A lone arginine stood out in the binding site, the only positively charged residue on a patch of helices and loops made mostly of small or nonpolar side chains. The target was a DNA-binding protein from Hyphomicrobiales, possibly just one domain of it.

Target sequence: MTSVLVDSNIFFDVMLGSDTAEWSAGKLVELGGKRPLVVNPIIWSEIGASFASPEALSRALSGLVLEKLSLSFEVAFRAGQAHRAYRRAGGLRERTLPDFLVGAHAEVEGHAVLTRDSRRYATYFPSLEIISPETHP

Starting 66-residue minibinder: MEDWADLAEELVRRFPTPRDALAALEAILAKEDLPKLEKSSKYRFFAARIRLLYRRRERRRRGGRR

Modelled complex:
Amino acid sequence: MTSVLVDSNIFFDVMLGSDTAEWSAGKLVELGGKRPLVVNPIIWSEIGASFASPEALSRALSGLVLEKLSLSFEVAFRAGQAHRAYRRAGGLRERTLPDFLVGAHAEVEGHAVLTRDSRRYATYFPSLEIISPETHP
Amino acid sequence: MEDWADLAEELVRRFPTPRDALAALEAILAKEDLPKLEKSSKYRFFAARIRLLYRRRERRRRGGRR
């Protein structure tokens, strides 16, 4: 079963609420029963900023079984290359290296990506299985 | 409450409708001494699980008449 890397915006939907919160929570529950859900240090740092301690973060997500994966140097190199290609194609500063680390992690290690925004990954990581409201309503 | 893992299943067993189960979930969380962010996260995750369990129960009942 292909694992699913969960983007920060999915967690923010569940924690903070949004127009897509019901979709995001529903997908986490649905996919979590069928496929491994994984996170990486980039995702953890992004969501962890909202919590006073690691224990508080763990309690907020205690209903989920999440695998915490590290980033390899292969992933890091691929991310740097993708980021350089983005900047050379005229890309603006709203997409920064962390976005490319997440996409590269999924591509190199064969994870699908659960996200609210498929555009973050599609151009520079075209082989990814992307699960988003646009692709899986 | 130390064992949240069974909460959704227990509420689905105890209450005949999703509405009643979700109201019970809200009441349980309102009594917890937890920060707002943790309560909102728990609510959304467990509400989604409660809804999924009711949908699966309804499919079994309808499938049994085929």
């Amino acid at each position: 079963m292909t694992s699913v890397l969960v983007d920060s915006n999915i967690f923010f939907d569940v924690m903070l609420g949004s127009d897509t919160a019901e979709w995001s929570a529903g997908k986490l529950v649905e996919l979590g029963g069928k496929r491994p859900l994984v996170v990486n240090p980039i995702i953890w740092s992004e969501i962890g900023a909202s919590f006073a301690s690691p224990e508080a973060l763990s309690r907020a997500l205690s209903g989920l079984v999440l695998e915490k994966l590290s980033l390899s140097f292969e992933v890091a190199f691929r991310a740097g290359q993708a980021h350089r290609a983005y900047r050379r194609a005229g890309g603006l500063r709203e997409r920064t290296l962390p976005d490319f680390l997440v996409g590269a992690h999924a591509e190199v290690e064969g994870h699908a990506v659960l996200t609210r925004d498929s555009r973050r990954y599609a151009t520079y990581f075209p082989s990814l299985e992307i699960i988003s409201p646009e692709t899986h309503p | 409450m130390e064992d949240w893992a069974d909460l959704a299943e227990e509420l689905v067993r105890r209450f005949p409708t999703p509405r009643d189960a979700l109201a019970a979930l809200e009441a349980i969380l309102a009594k917890e001494d937890l920060p707002k962010l943790e309560k909102s996260s728990k609510y959304r995750f467990f509400a989604a699980r409660i809804r999924l369990l009711y949908r699966r129960r309804e499919r079994r009942r309808r499938g049994g008449r085929r």

That arginine was the target's R59, and the binder met the site through its third helix. All structures, and all judgments of whether binding rose, fell or held, were computed rather than measured.

## Trial 1: position 37

The first change was L to Q at position 37, where leucine rested against the target's M15, S50 and F51. Predicted binding worsened sharply, and the starting design stayed. The variant could not be placed reliably on the target. A polar amide probably suited the greasy methionine and phenylalanine poorly.

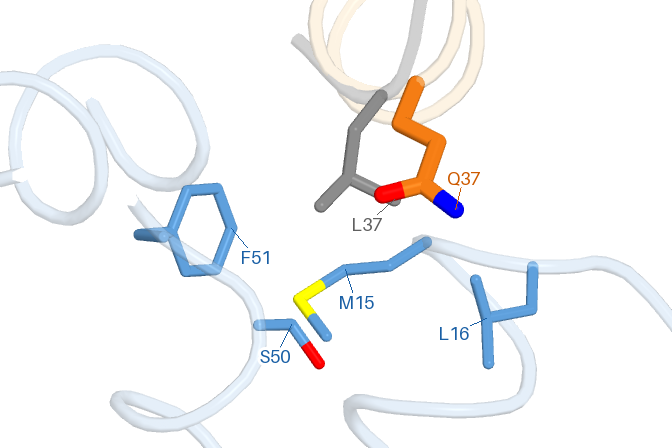
L to Q at position 37, overlaid on the earlier pose, with the old side chain gray, the new one orange and the target's M15, L16, S50 and F51 blue. Here and below, any dashes link polar atoms that lie close in one sampled model; the text goes by what most predictions agree on, which may be fewer bonds.

## Trial 2: position 37

The same leucine was changed again, L to I at position 37. This seemed to leave predicted affinity higher, and the variant became the best design so far. Isoleucine kept the target's M15 and F51 and exchanged S50 for L16, although the binder's S40 lost its hydrogen bond to the M15 backbone. The branched shape may have fitted this nonpolar patch better.

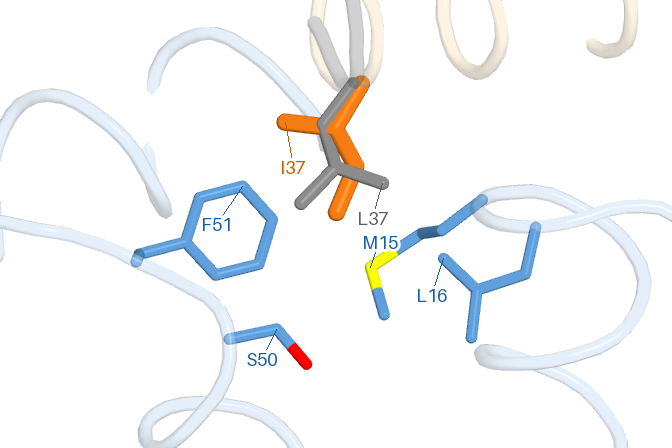
L to I at position 37, beside the target's M15, L16, S50 and F51.

## Trial 3: positions 37 and 44

I to L at position 37 came with R to M at position 44. Isoleucine had touched the target's M15, L16 and F51, while arginine lay against V14 and hydrogen-bonded to its backbone. The prediction placed the pair below the best design so far, and it was dropped. No dependable pose emerged. Leucine had already fared worse than isoleucine, so methionine's share was unclear.

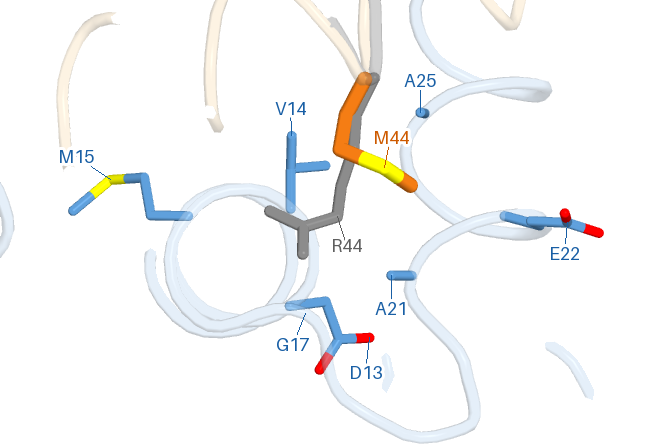
R to M at position 44, near the target's V14, G17, A21 and E22.

## Trial 4: positions 34 and 42

L to G at position 34 accompanied K to F at position 42. The loop leucine had grazed the target's R59, and lysine had hydrogen-bonded to S62 and the R59 backbone. The computed verdict was unfavorable, and neither change was kept.

Glycine made no lasting contact, and phenylalanine leaned on the target's R59 and A60. The binder's E32 gained a salt bridge to R59 and its E38 shifted toward the target's F51, but I37 lost L16 and F51. That lost packing may have outweighed the gains, though neither change could be singled out.

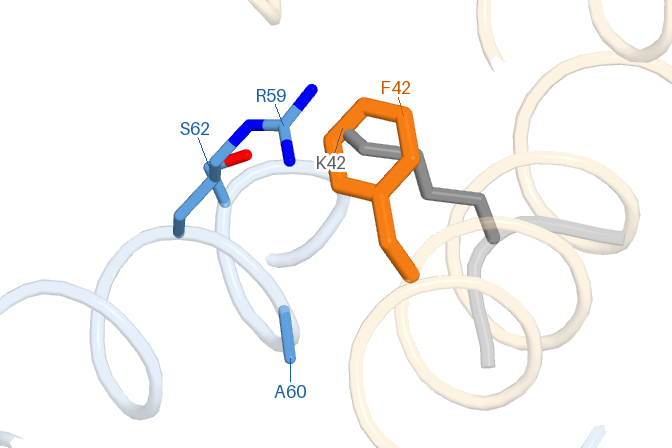
K to F at position 42, beside the target's R59, A60 and S62.

## Trial 5: positions 38 and 52

The changes were E to L at position 38 and L to Y at position 52. Glutamate had packed against the target's A56, R59 and A60 and formed a salt bridge with R59; leucine had only brushed V29. A large loss of affinity was predicted, and both were discarded. The model gave no trustworthy pose. Removing the charge pair was a plausible cause, but the bulky tyrosine could have contributed.

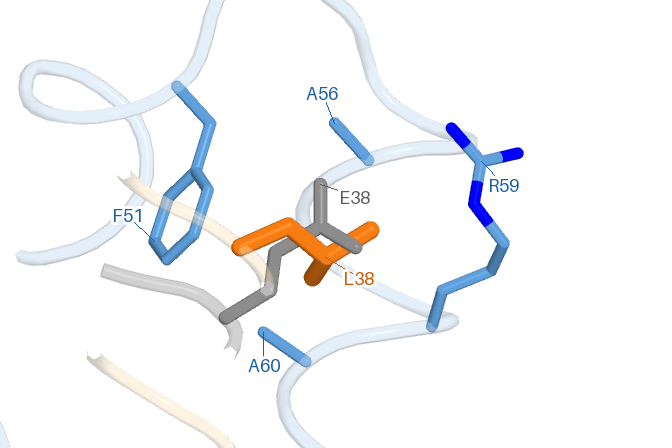
E to L at position 38, among the target's F51, A56, R59 and A60.

## Trial 6: position 38

E to G at position 38 removed the side chain paired with the target's R59. Modelled binding worsened, so glutamate stayed. The variant had no clear placement. Glycine offered neither charge nor packing, and its flexibility may have loosened the helix.

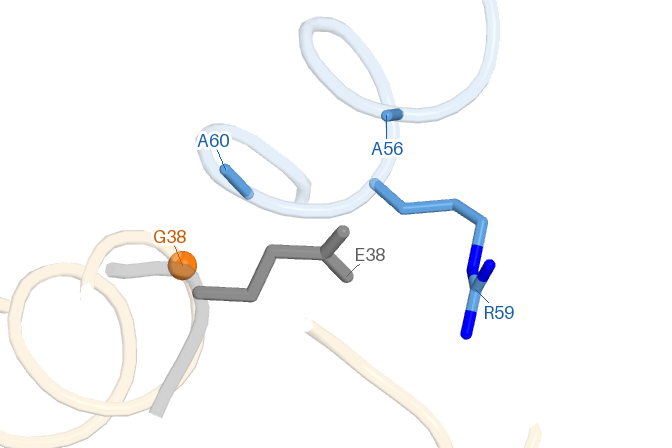
E to G at position 38, facing the target's A56, R59 and A60.

## Trial 7: position 38

E to D at position 38 shortened that same partner of the target's R59 by one carbon. Predicted affinity appeared far lower, and the change was dropped. No reliable pose was found. Negative charge alone was evidently insufficient, perhaps because glutamate's reach mattered too. The contacts did not explain why aspartate fared worse than glycine.

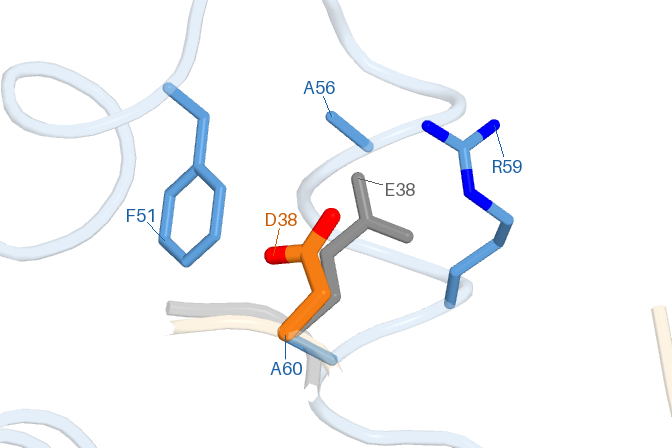
D in place of E at position 38, near the target's F51, A56, R59 and A60.

## Trial 8: positions 38 and 52

E to K at position 38 was combined with L to I at position 52, replacing the salt bridge partner of the target's R59 and a light contact with V29. The calculation put the variant far below the best design so far, and it was set aside. Its pose was uncertain. Lysine could have repelled R59, though isoleucine's effect was not separated.

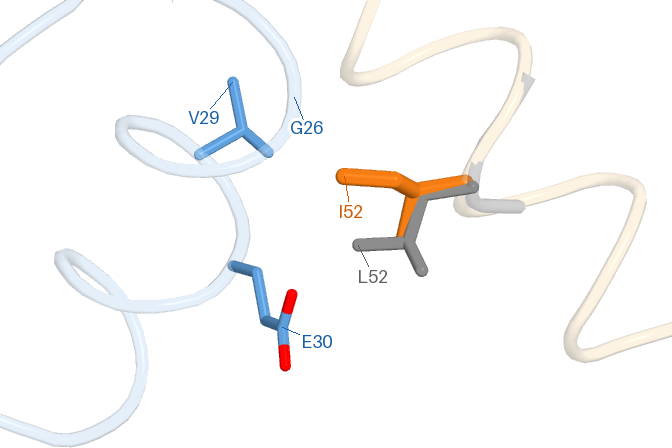
L to I at position 52, overlaid on the earlier pose beside the target's G26, V29 and E30.

## Trial 9: positions 41 and 51

S to G at position 41 came with R to M at position 51. Serine had nestled against the target's M15 and A60, hydrogen-bonding to the A60 backbone, and arginine had formed a salt bridge with E22. The computed verdict was strongly unfavorable, and both original residues stayed. The complex could not be modelled with confidence. Each change removed a polar link, so either could have been responsible.

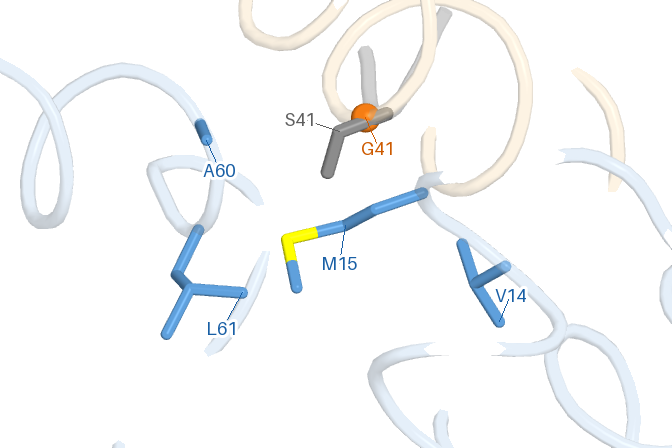
S to G at position 41, among the target's V14, M15, A60 and L61.

## Trial 10: position 48

A to P at position 48 replaced an alanine lying against the target's A25 and V29. The predicted result was a large loss of affinity, and alanine stayed. No convincing pose remained. Proline lacks the backbone NH that a helix needs, so it probably distorted the binding helix.

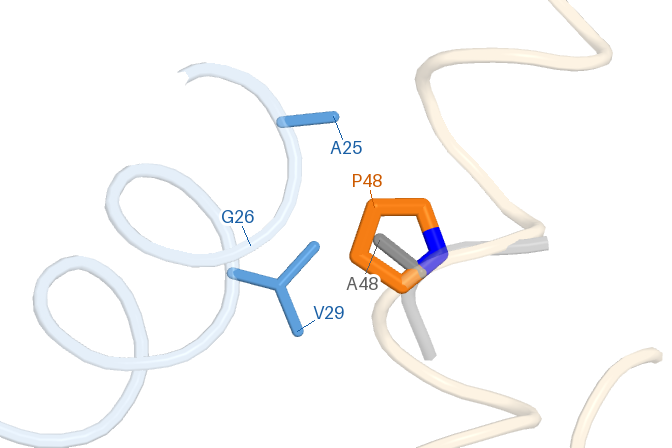
A to P at position 48, overlaid on the earlier pose beside the target's A25, G26 and V29.

## Trial 11: position 45

F to A at position 45 removed a ring that contacted the target's V14, L28, L61 and L64. Modelled binding worsened greatly, and the change was rejected. The binder's placement became uncertain. A methyl group was probably too small to fill this hydrophobic hollow.

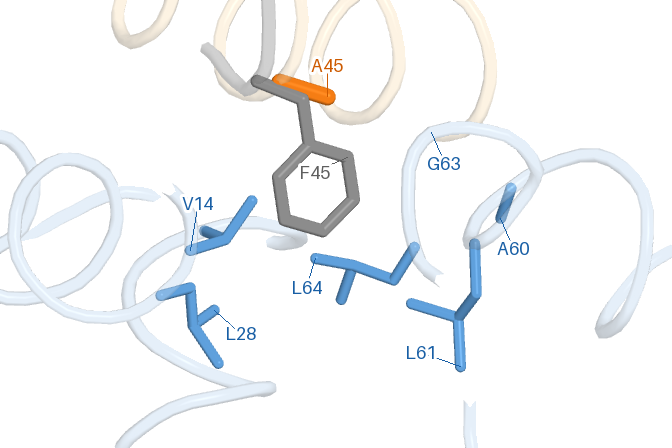
F to A at position 45, among the target's V14, L28, L61 and L64.

## Trial 12: position 51

R to E at position 51 reversed the charge that paired with the target's E22. Expected affinity came out lower, so arginine stayed. The new glutamate held no lasting contact, and the binder's E38 lost the target's A60. Exchanging attraction to E22 for repulsion was the likely reason.

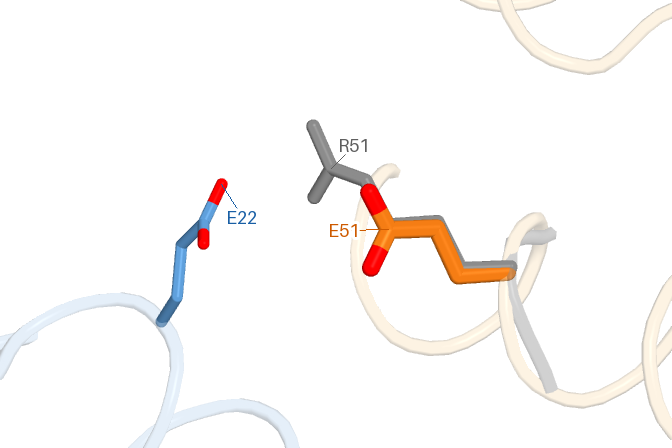
R to E at position 51, opposite the target's E22.

## Trial 13: position 44

R to Y at position 44 replaced the arginine that touched the target's V14 and hydrogen-bonded to its backbone. The prediction placed it above the best design so far, and it was carried forward.

Tyrosine spread across the target's V14, G17, A21 and E22, and the binder's S40 gained hydrogen bonds to the V14 and M15 backbones. The binder's I37, E38 and S41 lost packing with L16, A60 and M15, respectively. A broad, rigid ring may have covered this surface better than flexible arginine or methionine.

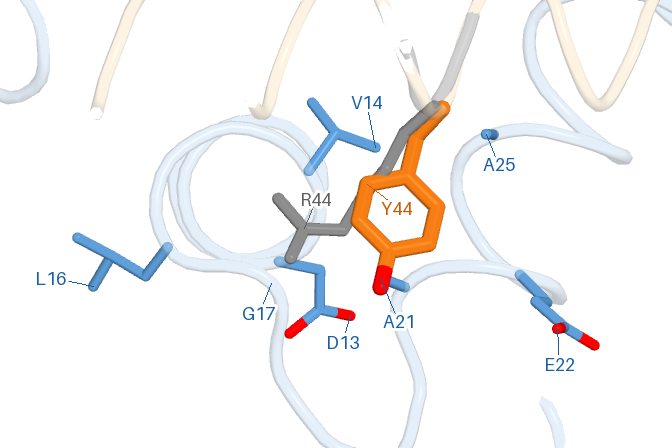
R to Y at position 44, beside the target's V14, G17, A21 and E22.

## Trial 14: positions 5 and 45

A to P at position 5 accompanied F to I at position 45. The loop alanine had no lasting target contact, while phenylalanine had sat against the target's V14, L28, L61 and L64. The computed verdict was strongly favorable, and both changes entered the best design so far.

Proline also made no lasting contact. Isoleucine touched the target's L61, G63 and L64, while the binder's L34 gained R59 and its E38 gained F51 and A60. Isoleucine may have supplied the bulk alanine lacked while seating the helix better than phenylalanine, but an indirect contribution from proline could not be excluded.

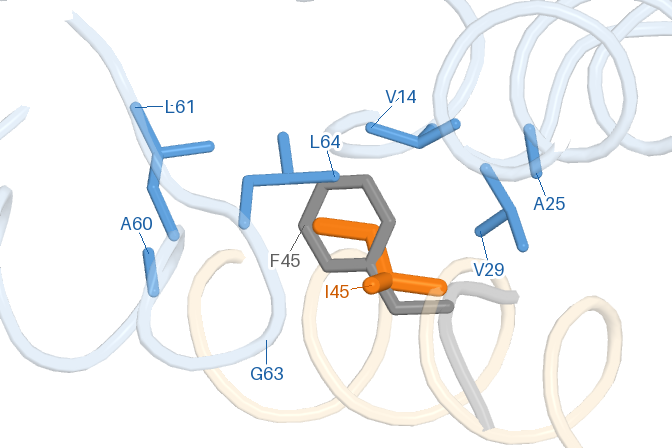
F to I at position 45, among the target's V14, L61, G63 and L64.

## Trial 15: positions 23 and 61

A to R at position 23 and R to N at position 61 altered binder residues with no steady hold on the target. Predicted affinity was essentially unchanged, and neither was adopted. The new residues also stayed clear of the target, which probably explained the tolerance, although the binder's E38 lost the target's A60.

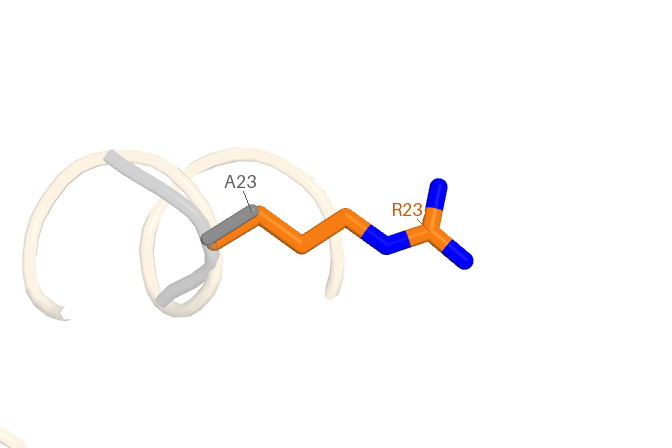
A to R at position 23, with no target residue close enough to draw.

## Trial 16: position 42

K to H at position 42 replaced a lysine that by then rested on the target's R59 and A60. Modelled binding held, and lysine was retained. Histidine touched A60 and hydrogen-bonded to the R59 backbone, perhaps offsetting the packing lost at binder positions 34, 38 and 45.

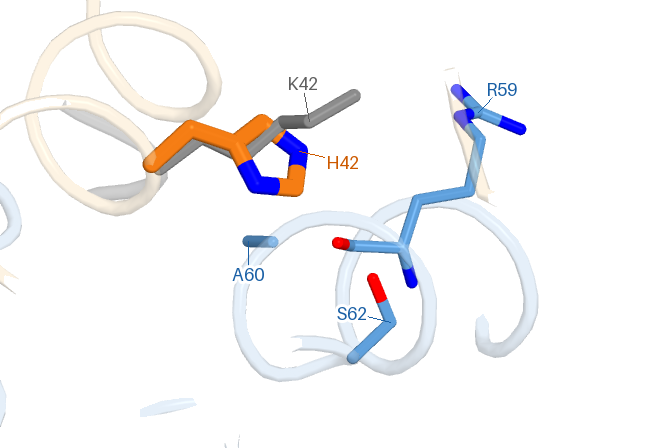
K to H at position 42, beside the target's R59, A60 and S62.

## The resulting design

The overall best design came from trial 14 and carried P5, I37, Y44 and I45. Its predicted binding was far better than the start's, with a confidently modelled interface.

Final sequence: MEDWPDLAEELVRRFPTPRDALAALEAILAKEDLPKIEKSSKYYIFAARIRLLYRRRERRRRGGRR

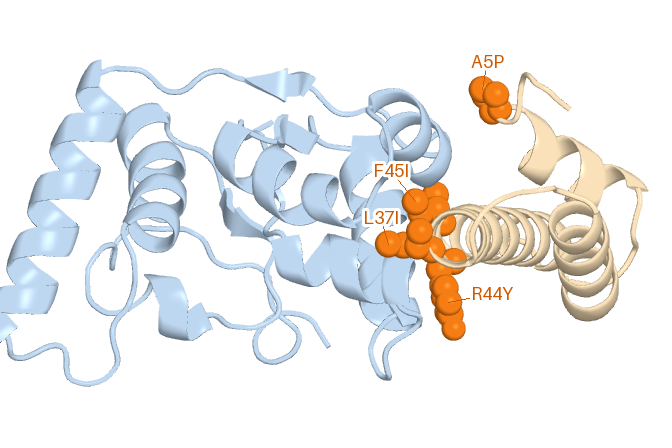
The final complex, with the target pale blue, the binder pale orange and side chains differing from the start as orange spheres.

The predictions favored an unbroken binder helix with isoleucine at 37 against the target's M15 and F51, tyrosine at 44 over V14, G17, A21 and E22, and a substantial hydrophobic residue at 45 against L61 and L64. Isoleucine did best at 45, though only tried alongside proline at 5. Glutamate at 38, paired with the target's R59, outperformed every replacement tried. Arginine was preferred at 51, although its bridge to E22 was not among the final contacts.

Serines at 40 and 41 hydrogen-bonded to the target's backbone, and alanine at 48 fitted against A25 and V29. Position 42 accepted lysine or histidine. The predictions argued against glutamine at 37, a shortened or missing side chain at 38, alanine at 45, proline at 48 and negative charge at 51.